# Computed mutations in a nanobody against a LytTr DNA-binding domain protein

Target, the LytTr DNA-binding domain-containing protein from Mucilaginibacter: MKQLLNFGTDFSLGAEPDNKKIRLVIYKKDLELVCRKTTLMEIKRFLDSTEEKLFKGRLQLLKDHDHILIKAKNEVAGITTRQALYNYLASVS

Starting binder, a nanobody: QVQLVESGGGLVQVGGSLRLSCVVSGSIRSFLLIGWYRQAPGKRREMVADILKNRLTLYAGSVKGRFTISRDNAKKTSYLQMNNVKPEDTGVYYCRLLGDNEYWGQGTQVTVSS

Modelled complex:
């Protein structure tokens, strides 16, 4: 059974192992909408940096003060905390 | 038209308690979080506490264990319970709502005196 990070919206974030990487997936109403390959280290580096945005494609992570805003295909899928995002991704790896 | 109105600010003695309220009026198409920020004279506005739609909470380190954020969805109200206040808690407290847009209240002054 796949564990998801829920935003309380129609969207959720999933993470799947993919060889030496992880595959981030945004679901809308339980259907895969977008995905992006990354690593836990890339996410941690972003969270610890002053950069405001990670990724340039259809799935983006943006900082909003002390939170992480998740965008998928021009929609705001949800928002979470830095700690909740990291903890979720670490639990999958 | 969305409006946020803070109330409950004022003068409070060191070690005392104060409860702030933020009432949201108007229609919001999408709700992501509501929270509290504060600004002391000459400093940047900083996050104090946020509560997300999925009920996760985040607190600034300086207030953790002393302040509690809550919300009442039926009344469209967020509360900030400030306990054991310190002089560094002095400032203007702003309610912030993030949804389809970003909305701020006009602020309420909290002054902690000895």
């Amino acid at each position: 059974m796949k564990q998801l990070l829920n935003f309380g919206t129609d969207f959720s974030l999933g993470a799947e192992p993919d060889n030496k990487k992880i595959r981030l997936v945004i679901y809308k109403k339980d259907l895969e909408l977008v995905c992006r390959k990354t690593t836990l280290m890339e996410i941690k580096r972003f969270l610890d940096s002053t950069e405001e945005k990670l990724f340039k494609g259809r799935l983006q992570l943006l900082k909003d003060h002390d939170h992480i805003l998740i965008k998928a295909k021009n929609e705001v899928a949800g928002i979470t905390t830095r700690q909740a995002l990291y903890n979720y991704l670490a639990s999958v790896s | 038209q969305v409006q946020l109105v803070e109330s409950g600010g004022g003068l409070v003695q060191v070690g005392g308690s104060l409860r702030l309220s933020c009432v949201v009026s108007g229609s919001i198409r999408s709700f992501l979080l509501i929270g509290w920020y504060r600004q002391a004279p000459g400093k940047r506005r900083e996050m104090v506490a946020d509560i997300l739609k999925n009920r996760l909470t985040l607190y600034a380190g300086s207030v953790k264990g002393r302040f509690t954020i809550s919300r009442d969805n039926a009344k469209k109200t967020s509360y900030l319970q400030m306990n054991n206040v310190k002089p560094e808690d002095t400032g203007v407290y702003y309610c912030r709502l993030l949804g389809d847009n970003e909305y701020w209240g006009q602020g309420t002054q909290v002054t902690v005196s000895s």

## The site and the binder

The target sequence may be one domain of a longer protein. LytTR domains are best known as DNA-binding modules of bacterial regulators. The site considered here combines strands and loops of the target. Its strand residues are Asp64, His67, Leu69, Glu75, Val76, Ala77, Gly78, Ile79 and Thr80; its loop residues are Asn6, Phe7, Gly8, Thr9, His65, Asp66, Asn74 and Thr81. The surface therefore mixes acidic groups, histidines and nonpolar side chains.

The nanobody offers three variable loops, and both chains are numbered sequentially from their first residue. Structures and effects on binding alike are computed, not measured; they are plausible, but remain predictions.

Each mutant is compared with the baseline, the best design so far. The starting design is the first baseline, and the model settles on no reliable placement for it. Contacts are described only where the model offers a placement it trusts.

## Leucines and their neighbours in the three loops

The first mutant carries proline in place of Leu32, in the first loop, and phenylalanine in place of Leu56, in the second. The pair is predicted to be deleterious, and the baseline stands. Proline restricts the backbone, whereas phenylalanine keeps a nonpolar side chain but makes it aromatic. A stiffened first loop may be part of the cost, but neither mutation is tested alone and no dependable contacts show which matters.

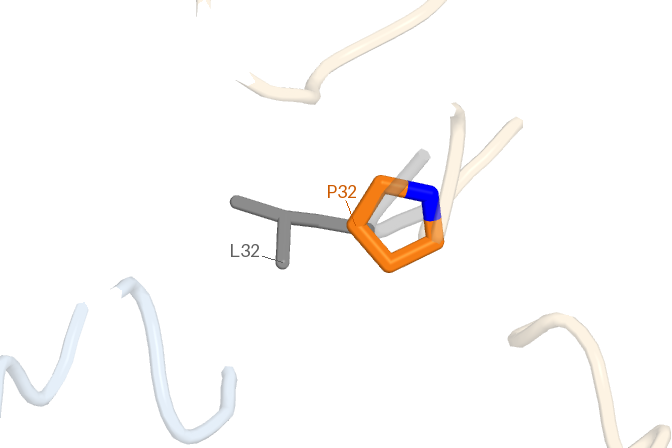
Proline in place of Leu32, with the old side chain gray, the new one orange and the target blue; the old binder is laid onto the new pose, and no target residue is close enough to be drawn. In every panel, a dashed line is a polar contact in that particular model; only those that persist from model to model count as bonds in the text.

The next mutant has serine in place of Leu52 and isoleucine in place of Leu56, both in the second loop, with tyrosine in place of Arg96 in the third. Predicted affinity decreases, so none of the three is kept. Serine swaps a greasy side chain for a small polar one, isoleucine stays nonpolar, and tyrosine gives up a positive charge. With no trusted placement before or after, the loss cannot be assigned to any one of them.

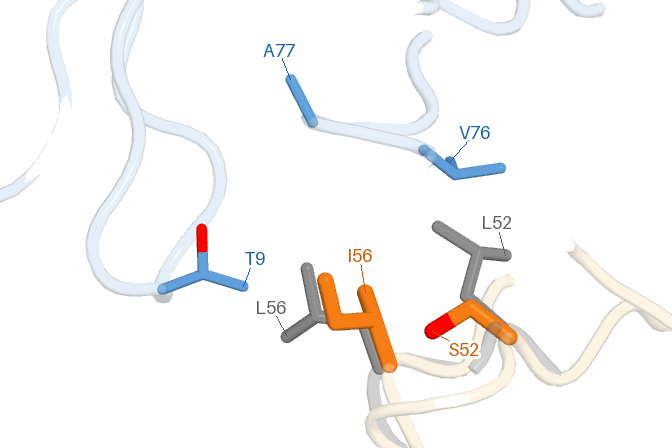
Serine in place of Leu52 and isoleucine in place of Leu56, near target residues Thr9, Val76 and Ala77, with the old binder laid onto the new pose.

Tryptophan in place of Leu98, in the third loop, is tested alone. It is predicted to be deleterious, and Leu98 stays in the baseline. Both side chains are largely nonpolar, but tryptophan is much larger and aromatic, so its bulk may be hard to accommodate. The model gives no reliable contacts to confirm this.

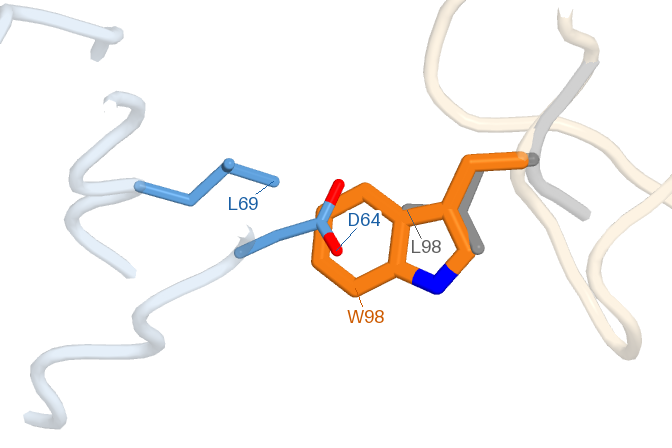
Tryptophan in place of Leu98, near target residues Asp64 and Leu69, with the old binder laid onto the new pose.

Another mutant combines threonine in place of Leu52 with proline in place of Leu98. The two together lower predicted affinity, and the baseline is unchanged. Threonine is smaller and more polar than leucine, while proline limits how the third loop can bend. Either change could contribute, but the pair does not separate them.

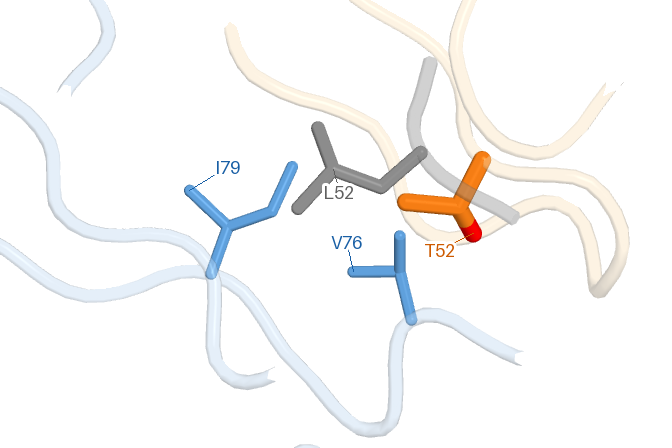
Threonine in place of Leu52, near target residues Val76 and Ile79, with the old binder laid onto the new pose.

In the next mutant, phenylalanine replaces Leu33 in the first loop, while methionine replaces Leu52 and serine replaces Asn54 in the second. This triple mutant is also predicted to be deleterious, and the baseline is retained. Methionine is nonpolar, like leucine, so loss of greasy character at position 52 cannot be the whole story. The contacts are too uncertain to say more.

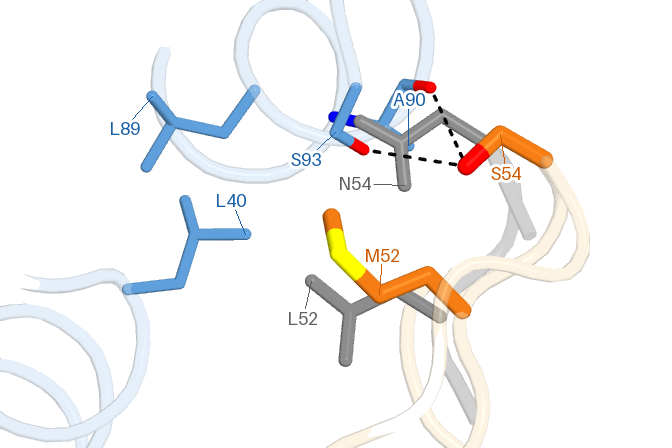
Methionine in place of Leu52 and serine in place of Asn54, near target residues Leu40, Leu89, Ala90 and Ser93, with the old binder laid onto the new pose.

A single mutation puts isoleucine in place of Leu33. Predicted affinity decreases here too, and Leu33 remains. The change is conservative, since both side chains are nonpolar and equal in size, differing only in where they branch. Side-chain shape may therefore matter at this position, although no dependable contact is available to show how.

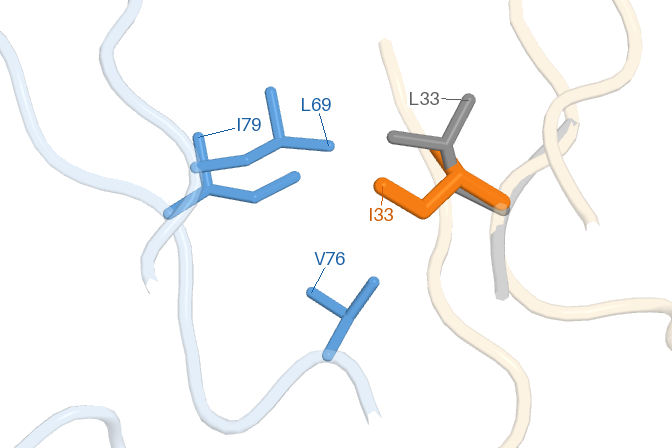
Isoleucine in place of Leu33, near target residues Leu69, Val76 and Ile79, with the old binder laid onto the new pose.

Two third-loop mutations come next: asparagine in place of Leu98 and arginine in place of Glu102. Together they are predicted to be deleterious, so neither enters the baseline. Asparagine exchanges a nonpolar side chain for a polar, uncharged one, and arginine reverses a charge. The charge reversal is the more drastic change chemically, but its share of the loss is unknown.

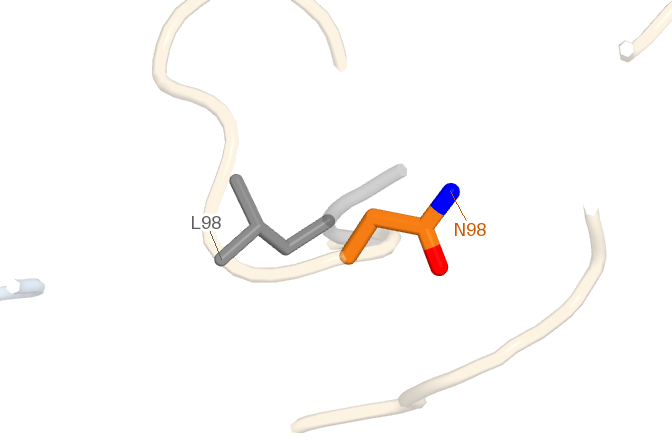
Asparagine in place of Leu98, with the old binder laid onto the new pose; no target residue is close enough to be drawn.

The following mutant has isoleucine in place of both Leu52 and Leu56, plus valine in place of Arg96. The predicted effect is again a loss of affinity, and the baseline stays as it is. Isoleucine preserves nonpolar character at both second-loop positions, whereas valine removes a long, positively charged side chain. Loss of that charge is a reasonable suspect, but the three mutations are not tested separately.

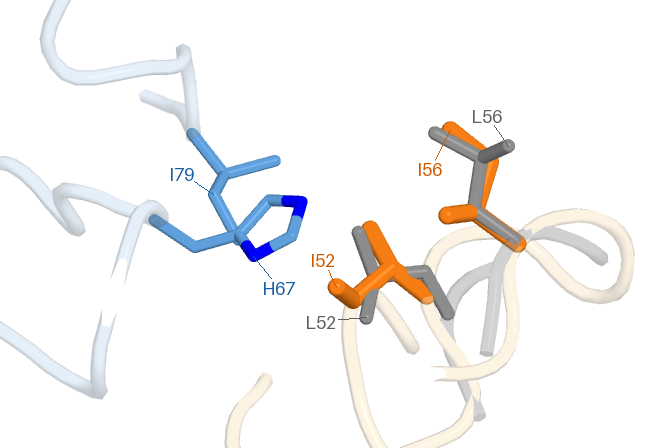
Isoleucine in place of Leu52 and of Leu56, near target residues His67 and Ile79, with the old binder laid onto the new pose.

## Charged and polar positions in the loops

Here arginine replaces Leu32, glutamate replaces Asp50 and tyrosine replaces Asn54. The combination is predicted to be deleterious and is not carried forward. Glutamate keeps the negative charge of Asp50 on a longer side chain, while the other two mutations bring in much larger groups. Added bulk may be unwelcome, but without a trusted placement this remains a guess.

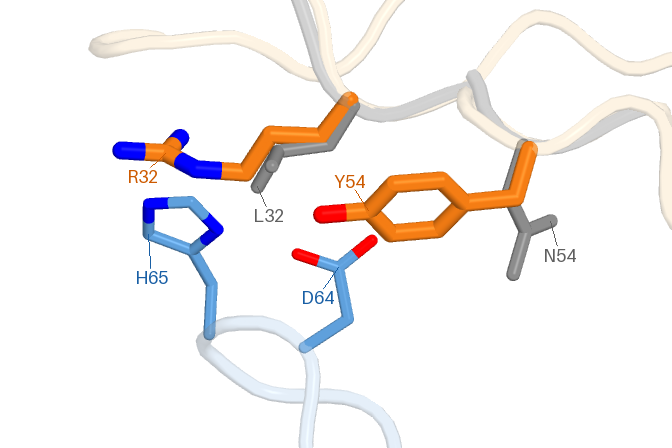
Tyrosine in place of Asn54 and arginine in place of Leu32, near target residues Asp64 and His65, with the old binder laid onto the new pose.

Tyrosine in place of Leu52 is then tested alone. It lowers predicted affinity, and Leu52 is kept. Tyrosine is larger than leucine and adds both an aromatic ring and a hydroxyl group. Since smaller, polar and nonpolar replacements here also appear in losing mutants, no single property explains the pattern; leucine's particular size and shape may be what counts.

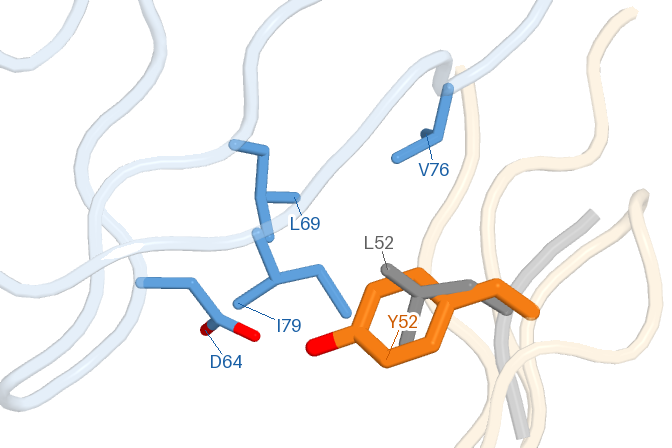
Tyrosine in place of Leu52, near target residues Asp64, Leu69, Val76 and Ile79, with the old binder laid onto the new pose.

Another second-loop pair places threonine at Asn54 and arginine at Leu58. The mutant is predicted to be deleterious, leaving the baseline untouched. Threonine lacks the amide group of asparagine, and arginine puts a long positive side chain where a nonpolar one was. The two effects cannot be told apart.

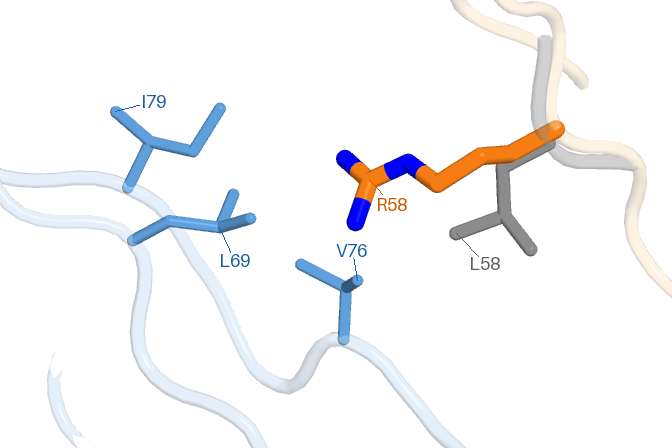
Arginine in place of Leu58, near target residues Leu69, Val76 and Ile79, with the old binder laid onto the new pose.

Lysine in place of Arg96 is a single mutation in the third loop. Predicted affinity decreases, and Arg96 remains. Both side chains are positively charged, so charge alone does not seem to be enough. Arginine's larger, flatter charged group can form more hydrogen bonds, which may explain the preference.

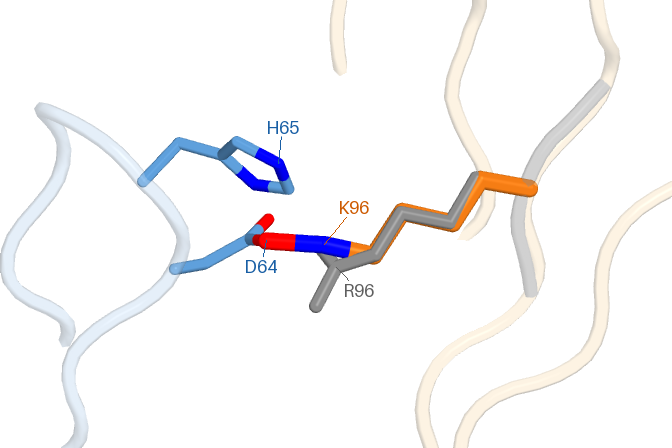
Lysine in place of Arg96, near target residues Asp64 and His65, with the old binder laid onto the new pose.

The next mutant pairs glycine in place of Asp50 with alanine in place of Asn54. It is predicted to be deleterious, and both original residues stay. The two mutations strip away a negative charge and a polar amide, leaving little with which to form hydrogen bonds. That loss is a plausible cause, though it cannot be divided between the two positions.

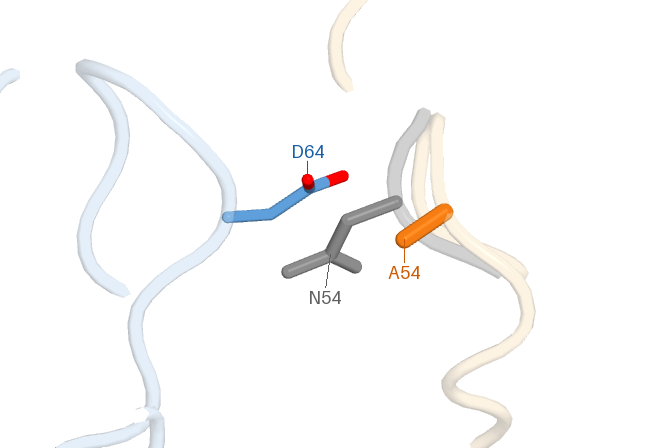
Alanine in place of Asn54, near target residue Asp64, with the old binder laid onto the new pose.

Aspartate in place of Lys53 and serine in place of Arg96 are tested together. Predicted affinity decreases once more, and the baseline keeps its lysine and arginine. One mutation reverses a positive charge and the other removes one, so the binder becomes markedly more negative. This may suit a site containing acidic residues poorly, but the individual contributions stay unresolved.

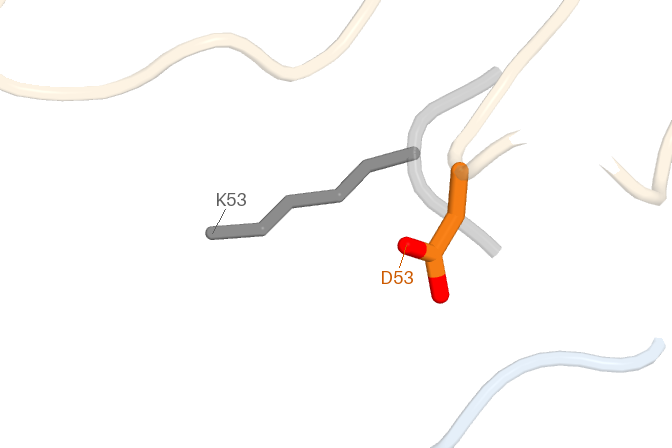
Aspartate in place of Lys53, with the old binder laid onto the new pose; no target residue is close enough to be drawn.

## The far end of the second loop

Asparagine in place of Leu58 is a single mutation. It is predicted to be beneficial, and the mutant becomes the new baseline. The model now offers a trusted placement, in which Asn58 lies against the target's His67; no earlier contact at this position is reliable enough for comparison. A compact polar side chain may suit a polar histidine better than leucine does. Polarity alone is not a sufficient rule, because arginine here belongs to a losing pair.

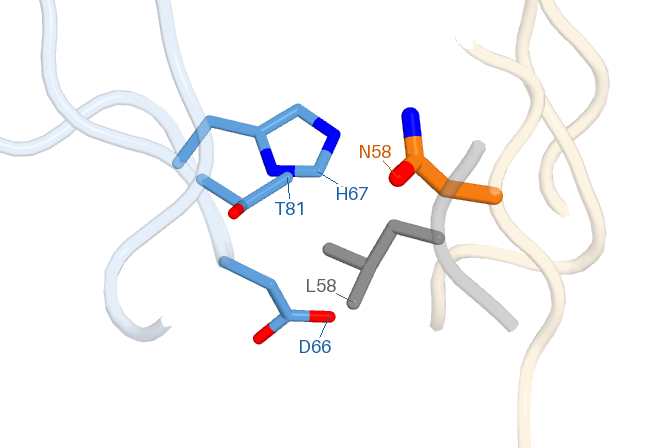
Asparagine in place of Leu58, near target residues Asp66, His67 and Thr81.

## Positions 98 to 101 of the third loop

Arginine in place of Leu98 is also tested alone. It is predicted to be beneficial and joins the baseline. Leu98 only grazes the target's Asp64, Leu69 and Ile79, whereas Arg98 lies against Asp64 and forms a salt bridge with it. Opposite charges offer a simple explanation for the gain. Elsewhere, the binder's Leu32 now meets Ile79, Arg96 rests on His65, and Glu102 hydrogen-bonds to His65.

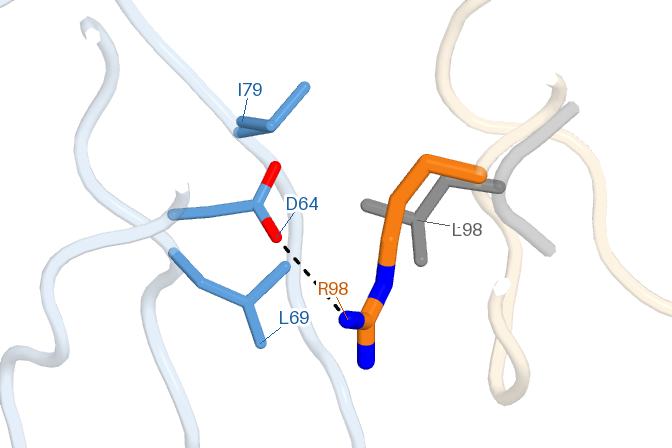
Arginine in place of Leu98, near target residues Asp64, Leu69 and Ile79.

The next mutant has glycine in place of Arg55 in the second loop, with glutamine in place of Asp100 and isoleucine in place of Asn101 in the third. The modelled interface improves, and all three mutations are carried forward. Asp100 makes only slight contact with the target's Val76, while the side chain of Gln100 rests against that residue and hydrogen-bonds to its backbone. Removing a negative charge near Glu75 may also help. Positions 55 and 101 have no lasting target contact before or after, so their roles are unclear. Arg98, meanwhile, keeps its salt bridge to Asp64 but trades its packing there for packing against Leu69.

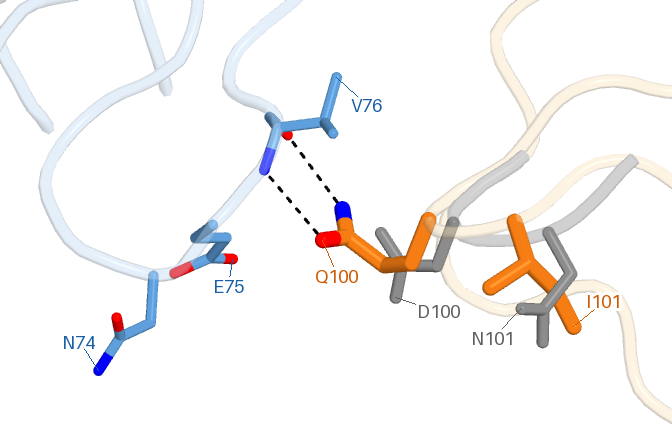
Glutamine in place of Asp100 and isoleucine in place of Asn101, near target residues Asn74, Glu75 and Val76.

Serine in place of Arg98 then revisits this position by itself. It is predicted to be strongly deleterious, and Arg98 stays. The arginine's salt bridge to Asp64 and its contact with Leu69 both disappear, leaving a hydrogen bond from Ser98 to Asp64. The hydrogen bond between Glu102 and His65 is lost as well. A short, neutral side chain probably cannot replace both the charge and the reach of arginine.

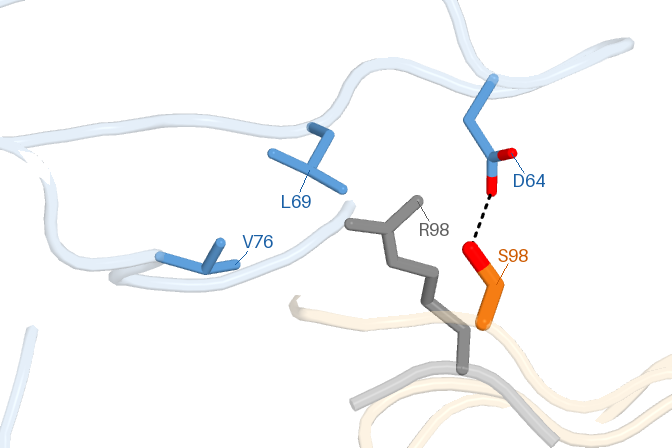
Serine in place of Arg98, near target residues Asp64, Leu69 and Val76.

## Positions 53 and 99

Alanine in place of Lys53, in the second loop, is combined with serine in place of Gly99, in the third. The pair is predicted to be beneficial, and both mutations enter the baseline. Lys53 lies against the target's Gly8 and Thr9, while Ala53 touches only Gly8. Nearby, Asn54 gains a hydrogen bond between its own backbone and that of Phe7. A smaller side chain may make this approach easier, but position 99 has no stable target contact in either design, and the pair leaves the credit undivided.

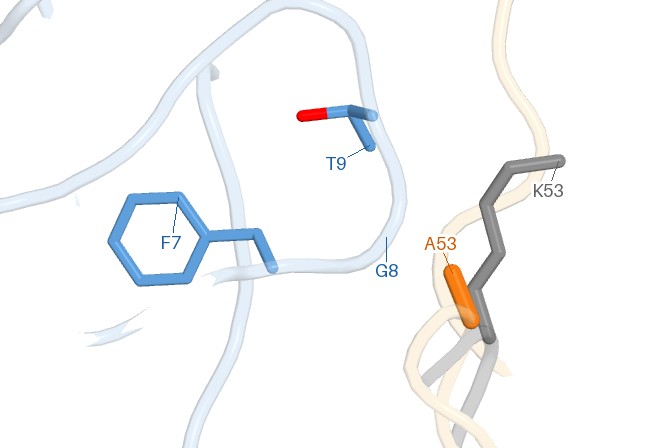
Alanine in place of Lys53, near target residues Phe7, Gly8 and Thr9.

## The final design

Final binder, the best design overall: QVQLVESGGGLVQVGGSLRLSCVVSGSIRSFLLIGWYRQAPGKRREMVADILANGLTNYAGSVKGRFTISRDNAKKTSYLQMNNVKPEDTGVYYCRLRSQIEYWGQGTQVTVSS

This design is predicted to be far better than the starting one, and its modelled interface is confident. It carries Ala53, Gly55, Asn58, Arg98, Ser99, Gln100 and Ile101. The contact between Asn58 and His67 that appears with its mutation is not among those listed for the final interface, so the benefit of that mutation is clearer than its lasting role.

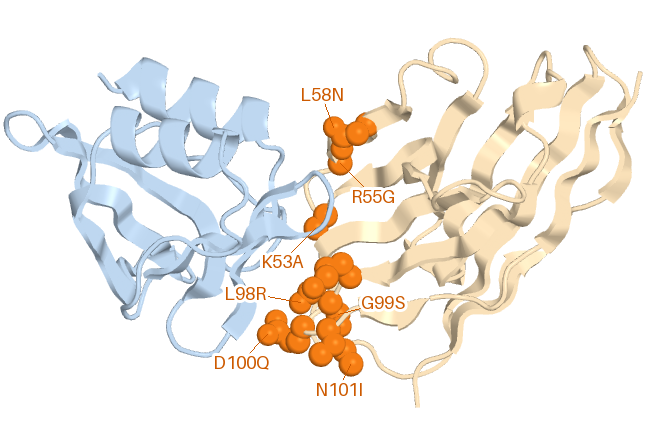
The whole final complex, with the target pale blue, the binder pale orange and the side chains that differ from the start shown as orange spheres.

## What this target wants from a binder

The predictions favor a positively charged third loop facing Asp64. In the final model, Arg96 and Arg98 both form salt bridges with this residue, while Arg96 also rests on His65 and Arg98 on Leu69. At position 96, even lysine is predicted to be worse. At position 98, arginine improves on leucine, and serine costs much of the predicted gain. Tryptophan also loses to leucine there, though in an earlier background, and proline and asparagine lose only in combinations.

Next to these arginines, glutamine at position 100 suits Val76, offering both packing and a side-chain hydrogen bond to the backbone. It arrives with two other mutations, so its individual benefit is likely rather than shown. Glu102 is a mixed case: it hydrogen-bonds to His65 but also sits near the like-charged Asp64. Its replacement by arginine loses only alongside another mutation, which makes keeping it a cautious choice.

The nonpolar part of the site calls for leucines. Leu32 meets Val76 and Gly78, Leu33 meets Ile79, and Leu52 meets Ile79 and Thr80. The predictions favor leaving them alone: isoleucine at position 33 and tyrosine at position 52 both lose as single mutations. The evidence at position 32 comes only from combinations.

In the second loop, Asp50 hydrogen-bonds to His67 and rests against it. Asn54 reaches the backbone of Asn6 with its side chain, pairs with Phe7 through its own backbone and packs against Phe7. Every mutant that changes either residue loses, but always in company, so the case for keeping them is suggestive. At position 53, near Gly8, small and uncharged alanine is favored as part of a winning pair, while aspartate appears in a losing one. At position 58, asparagine is the clear choice over leucine.

Finally, the framework residues Tyr37 and Trp104 both lie against His65. Neither is varied, so they are best treated as useful support whose importance is untested. Overall, the predictions favor arginines for Asp64, well-shaped leucines for the nonpolar strand surface and compact polar groups around its edges. They advise against giving up the arginines' charge or reshaping the leucines that already fit.